Side-chain changes in a nanobody against a Tumebacillus single-stranded DNA-binding protein

The target is a single-stranded DNA-binding protein from Tumebacillus, possibly one domain of it: MNETLVHVEGILVSDPLSYQSVEEAGEVYLAKIDLRTPLSVGEVELTELFLNLGPNSRGLTNGDRVSVTGVVALRNLITRSGKIRRGGVYQLLVQDVRW

The starting nanobody, numbered sequentially along its chain, is: QVQLQESGGGLVQAGGSLRLSCAASERTDSINVMGWFRQGPGKEREFAAAIIWRFGDTYYADSVKGRFTISRDNDKNTVYLQMNSLKPDDTAVYYCAASDTGVVVLGNTNSGYYYWGQGTQVTVSS

Predicted structure:
């Protein structure tokens, strides 16, 4: 099964923060991005998206305008209080990011 | 209003090369992705290659990777597709496409591409 590669440009609306990952070993950094136009994933239209930056924040900060390419996946979110959000959240698994 | 014009198509023997060009009719600072799609006989339109205008990063469909190269001329709003080691399966109408939204799928859907050329025919004979 081939995963869909997408390119998005947008502005970070959060600093990257570390979260426990169900799908990857250890923690991952997530940052929220506002999209210039909605991204359609199946029947869902997303105006915001979590960037999954992997094990480090890559030096990104709130307010950065970024150019990102990666694979969209529905991944579990473990809140910082330790609860699992059932149904997951859409994350862009970042392959390339530039700012 | 952006209009795209392809050129460079034609007939070539297997193993040969062609270079396609796509020029925008007017410059716009809002174009952030340009790319090439193709549609072979009896097939659905498929993604071939794209270039991210701001940073120059390139992406290719698996079927053309290593044989096709997308490039750009920043000064002319022009994108090129260098096609080497051509095969009969590469026979298709090749369409230039562009996005000014910065939200595109880099795959066999044309999601996010709002400007399209008329297409140029590439025919690869055995």

All structures and effects described here come from computation, and none has been measured by experiment.

Round 1 makes the change N32S in CDR1, where the asparagine packs against target E9. Introducing it is predicted to raise binding. The serine only grazes E9, binder T101 gains a hydrogen bond to the backbone of target R36, and binder R54 no longer lies near the like charge of target R65. The shorter side chain may let the loops settle more favorably, despite some lost packing. This design becomes the reference, the best so far, on which later changes are made.

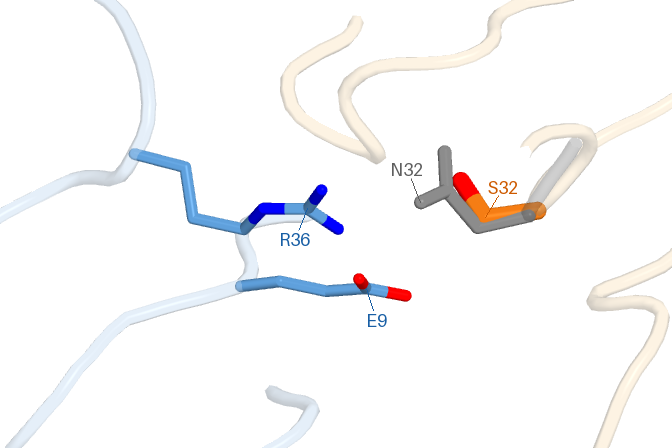
N32S beside target E9 and R36, with the old side chain gray, the new one orange and target residues blue. In every panel, a dashed line is a polar contact in that particular model; a bond that most other predictions lack is treated as absent in the text.

Round 2 combines S32E, I52H and G107M. S32 grazes target E9, I52 in CDR2 packs against target H7, and G107 in CDR3 lightly touches target L5. The computed result is a probable large loss in affinity. No reliable binding pose emerges. A glutamate could repel E9, but the three effects cannot be separated.

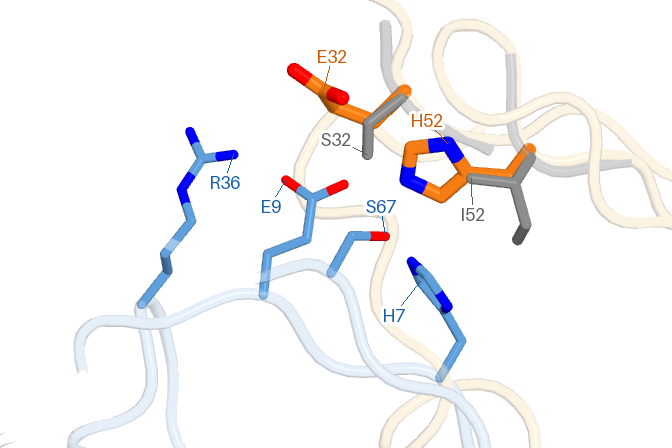
I52H and S32E overlaid on the reference pose, with target H7, E9 and R36.

Round 3 pairs S32Y, at the light contact with target E9, with D57N, at a CDR2 aspartate that forms a salt bridge with target R98. The modelled complex is about as stable as before. Y32 packs against target E9 and R36 and hydrogen-bonds to R36, while N57 rests on R98 without the charge pair. Gains and losses may cancel, and neither change is kept.

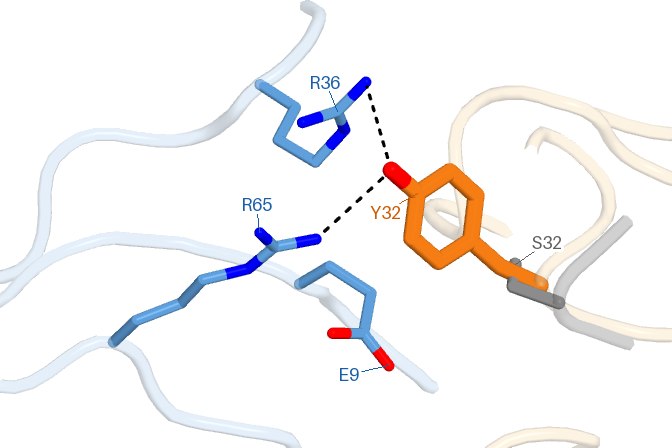
S32Y with target E9, R36 and R65.

Round 4 makes T101S and G102S in CDR3. T101 packs against target T37 and bonds to the backbone of target R36, while G102 shares a backbone hydrogen bond with target E9. Introducing the pair is expected to strengthen binding. S101 barely reaches T37, binder V103 now packs there, and S102 keeps the bond to E9. Serine is less flexible than glycine and may steady the loop, although neither change is tested alone. Both enter the reference.

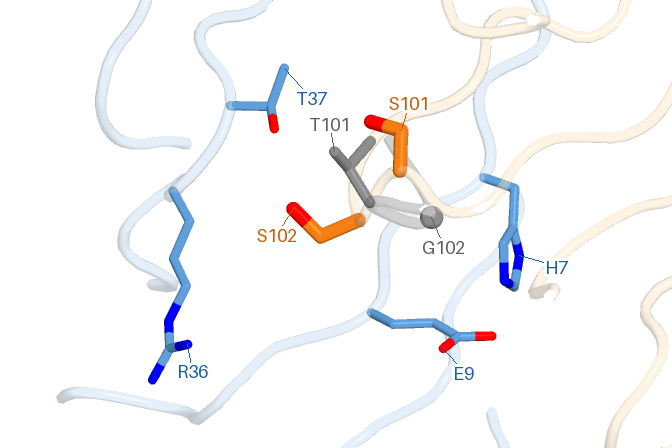
G102S and T101S with target E9, R36 and T37.

Round 5 applies S102Y, V104A and L106V. The original residues form backbone hydrogen bonds with target E9, H7 and L5, respectively, and L106 also packs against L5 and H7. The prediction is a steep drop in affinity. The variant has no dependable pose. This stretch of CDR3 pairs with a target strand, and altering several of its side chains plausibly disturbs that pairing.

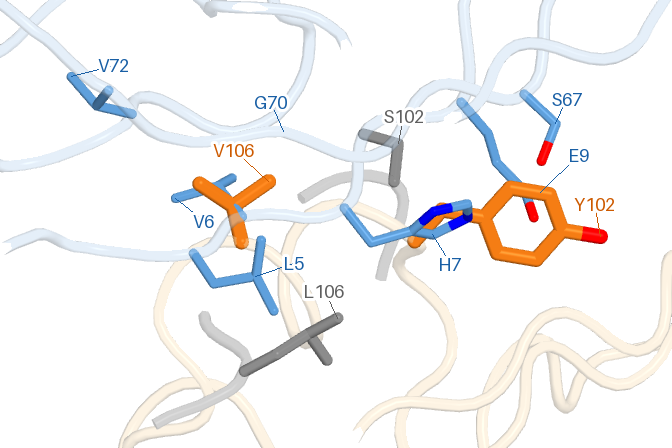
S102Y and L106V overlaid on the reference pose, with target L5, H7 and E9.

Round 6 tests L106W, replacing the leucine that lies against target L5 and H7. The change strongly destabilizes the modelled complex. Tryptophan keeps the backbone bond and packing with L5 but loses H7, which suggests that its rigid ring cannot fit where leucine does.

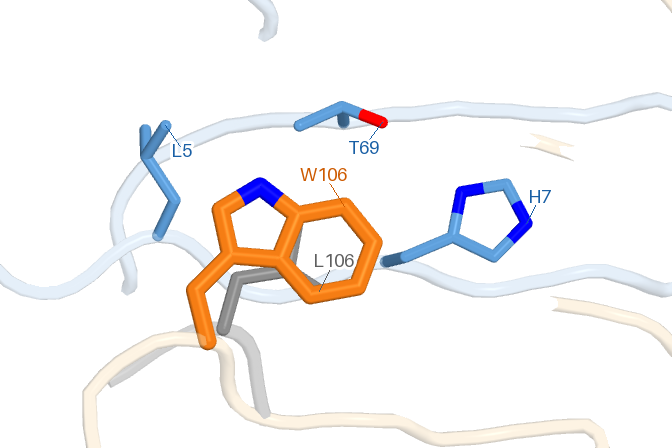
L106W with target L5, H7 and T69.

Round 7 tests V104Y, at the valine whose backbone bonds to target H7. Introducing it is predicted to lower binding sharply. No convincing pose is found. Valine favors an extended strand and takes little room, so the much larger tyrosine may obstruct the pairing.

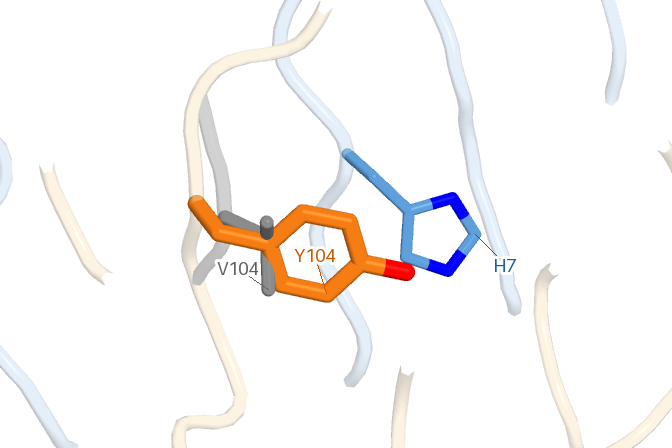
V104Y with target H7.

Round 8 makes S32D, at the serine that brushes target E9. The likely result, as computed, is a large loss in affinity. The aspartate forms salt bridges with target R36 and R65 but also presses against the negatively charged E9, and binder Y59 loses its hydrogen bond to target D96. Repulsion may outweigh the new charge pairs, which would also fit the glutamate in round 2.

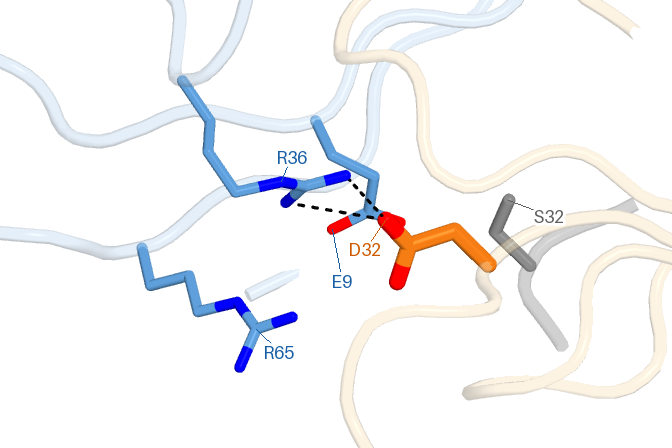
S32D with target E9, R36 and R65.

Round 9 tests F55Y in CDR2, where phenylalanine packs against target S67 and R98. The predicted stability of the complex is essentially unchanged. Tyrosine makes the same contacts, so the ring seems to matter and the hydroxyl to add little. The reference keeps F55.

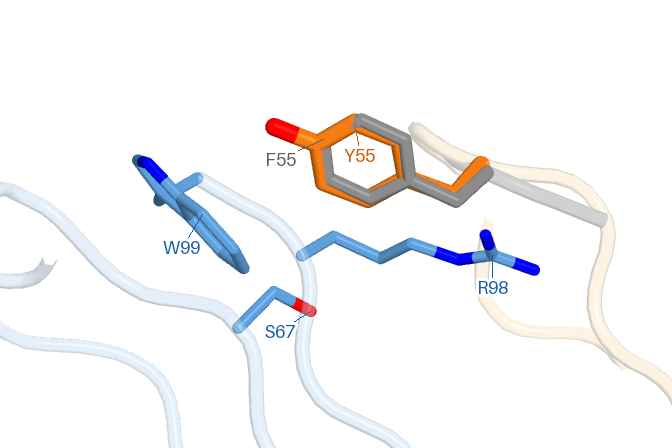
F55Y with target S67, R98 and W99.

Round 10 makes V33F in CDR1, where valine packs against target H7. Introducing it is expected to weaken binding greatly. Phenylalanine still touches H7, and binder R54 gains a salt bridge with target E9, so the contacts do not explain the loss. Crowding around H7 is one possibility.

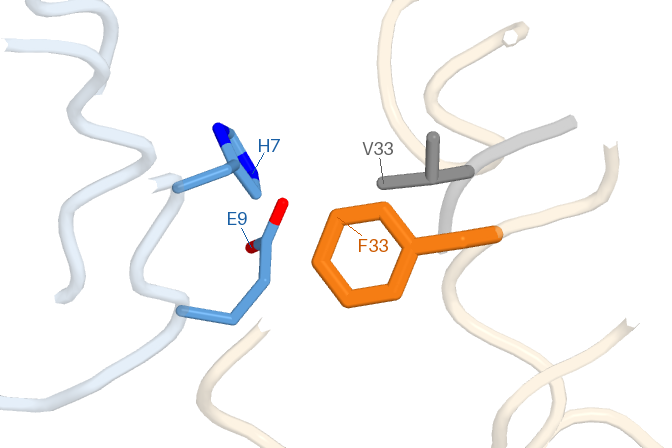
V33F with target H7 and E9.

Round 11 tests I52Y, at another residue that packs against target H7. The calculation points to much lower affinity. Tyrosine retains that contact, but binder V33 loses H7, and binder Y59 loses both its packing on target L5 and its bond to target D96. The larger ring appears to displace its neighbors.

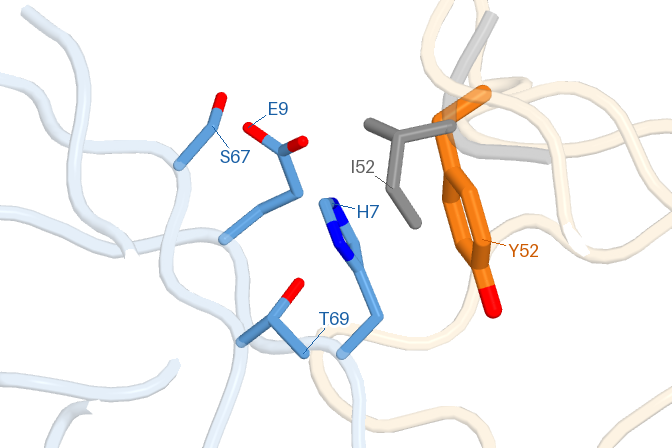
I52Y with target H7, S67 and T69.

Round 12 combines I52Y, F55W and D57W in CDR2. I52 contacts target H7, F55 lies against target S67 and R98, and D57 pairs with the charge of R98. The set is predicted to destabilize the complex severely. No reliable pose remains. I52Y could account for this by itself, so little is learned about either tryptophan.

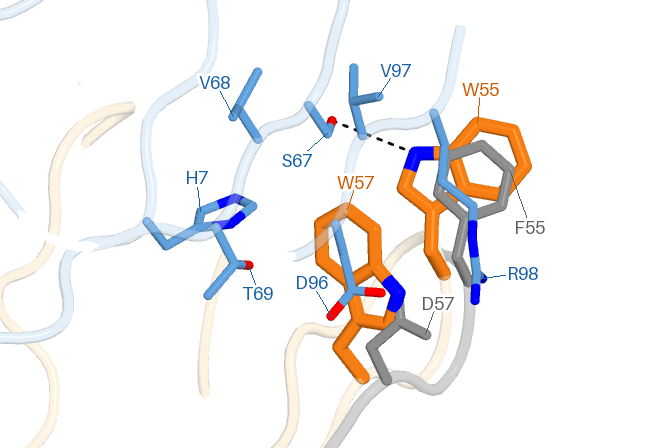
D57W and F55W with target S67, D96 and R98.

Round 13 applies I52F, L106R and G107M. I52 packs against target H7, L106 against target L5 and H7, and G107 has no persistent contact. Introducing them is predicted to reduce binding heavily. The variant cannot be placed with confidence. Extra bulk at 52 and a charge in place of the nonpolar leucine are both plausible causes.

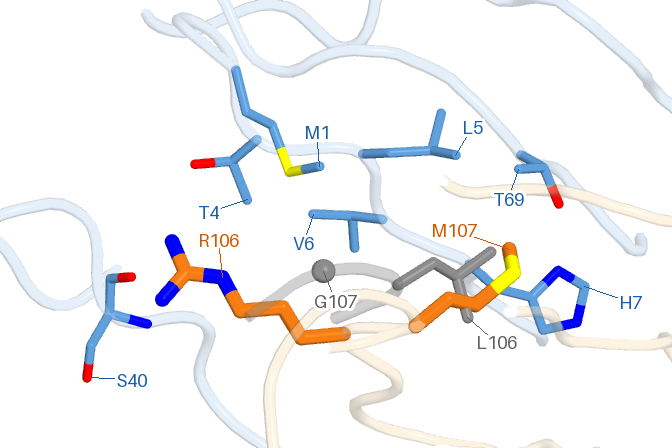
L106R and G107M overlaid on the reference pose, with target M1, L5 and H7.

Round 14 tests S102I, at the serine whose backbone bonds to target E9. The computed outcome is probably a major loss in affinity. No dependable pose is obtained. Glycine and serine both fit here, so a larger, branched side chain may keep the backbones apart.

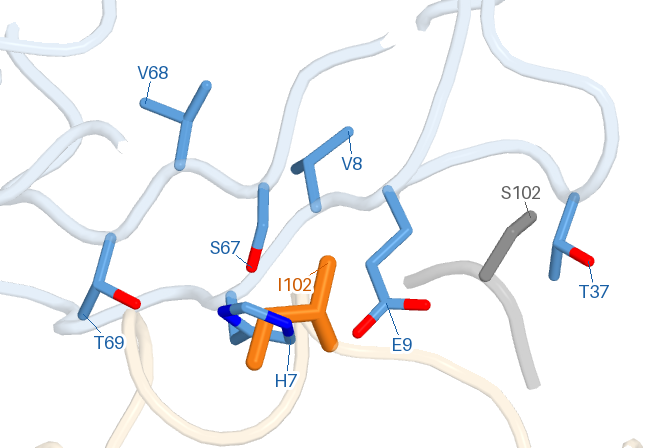
S102I overlaid on the reference pose, with target H7, V8 and E9.

Round 15 combines F55Y, S102R and G107Y. F55 packs against target S67 and R98, S102 bonds to the backbone of target E9, and G107 makes no lasting contact. Together they greatly destabilize the modelled complex. Its pose is uncertain. F55Y was neutral alone and position 102 appears short of room, so arginine is the leading suspect, though it is not isolated.

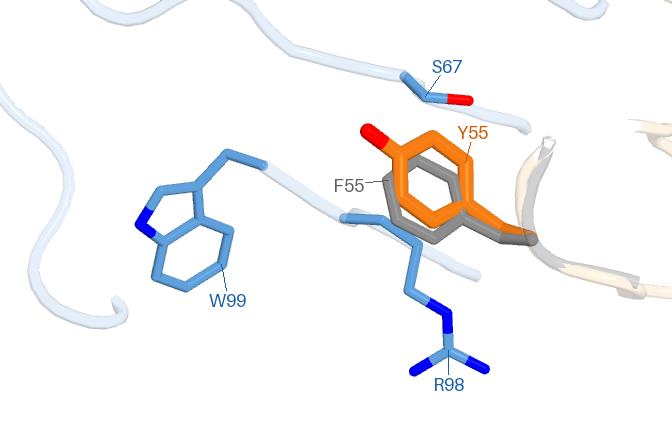
F55Y overlaid on the reference pose, with target S67, R98 and W99.

Round 16 makes D57N, G107Y and Y114N. D57 forms the salt bridge with target R98, while G107 and Y114, both in CDR3, have no consistent contact. Introducing them is predicted to improve binding. N57 packs against R98, Y107 packs against target L5, and N114 stays out of contact. Binder R54 also gains a salt bridge with target E9. Covering the nonpolar L5 with a ring may help, but no single change can be credited. All three enter the reference.

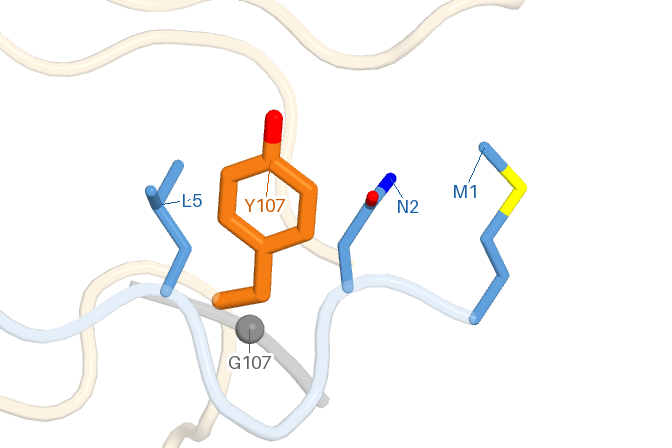
G107Y with target M1, N2 and L5.

Round 17 repeats I52Y on the new reference, where isoleucine still packs against target H7. The prediction is a large fall in affinity. This time no credible pose forms, consistent with too little space for an aromatic ring at this position.

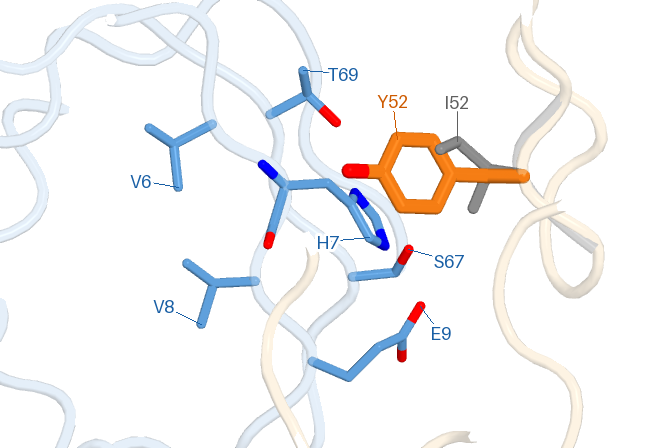
I52Y overlaid on the reference pose, with target H7, S67 and T69.

Round 18 combines R54D, S102E and V105Y. R54 in CDR2 forms the salt bridge with target E9 and lies against target R65. S102 bonds to and packs against E9, and V105 in CDR3 skims target L5, V6 and L39. The modelled complex is far less stable. No reliable pose is found. Both new acids would sit near E9, making repulsion a reasonable explanation, though added bulk may contribute.

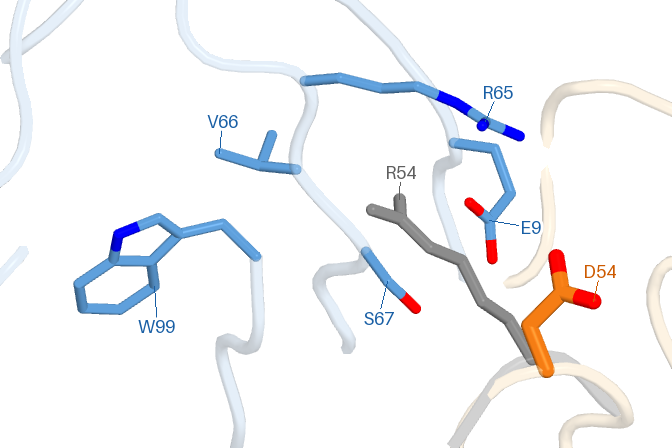
R54D overlaid on the reference pose, with target E9, R65 and S67.

Round 19 pairs L106V with Y107F. Both original residues pack against target L5, and L106 also touches target H7 and bonds to the L5 backbone. Introducing the pair is expected to lower binding substantially. The pose is no longer well defined. Valine may be too short to span L5 and H7, but loss of the tyrosine hydroxyl cannot be excluded as a cause.

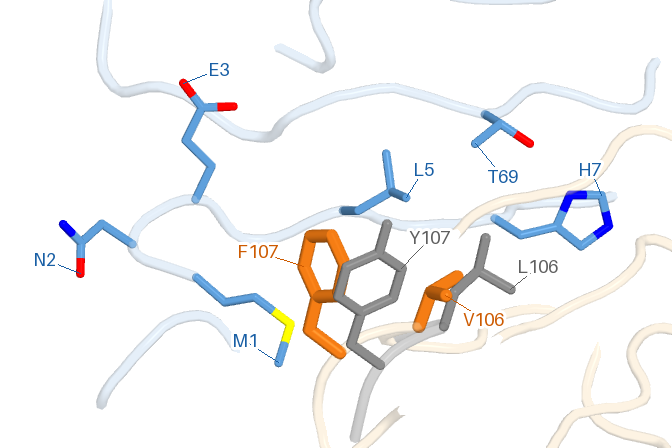
Y107F and L106V with target N2, L5 and H7.

The best design is that of round 16, carrying N32S, D57N, T101S, G102S, G107Y and Y114N. Its interface is modelled with confidence, and it is predicted to bind far better than the start. Its sequence is: QVQLQESGGGLVQAGGSLRLSCAASERTDSISVMGWFRQGPGKEREFAAAIIWRFGNTYYADSVKGRFTISRDNDKNTVYLQMNSLKPDDTAVYYCAASDSSVVVLYNTNSGYNYWGQGTQVTVSS

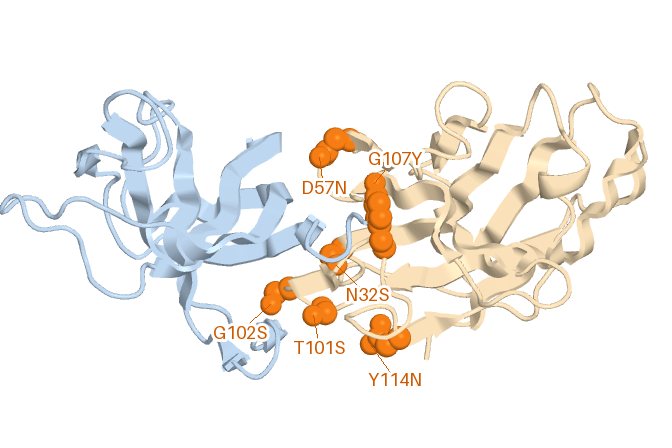
The final complex, with the target pale blue, the binder pale orange and side chains that differ from the start as orange spheres.

The predictions favor a binder whose CDR3 pairs with the target strand through backbone bonds from S102, V104 and L106 to target E9, H7 and L5. They favor a small residue at 102, valine at 104 and leucine at 106, with V103 against target L35, T37 and L39 and room for tyrosine at 107 over L5. Target H7 is best met by the aliphatic V33 and I52. Binder position 55 accepts phenylalanine or tyrosine against target S67 and R98, and Y59 hydrogen-bonds to target T69 and D96. Near target E9, the preferred design has serine at 32 and arginine at 54, while the salt bridge from 57 to target R98 appears dispensable. The predictions argue against acids near E9, aromatic rings at 33, 52, 104 or 106, and large side chains at 102.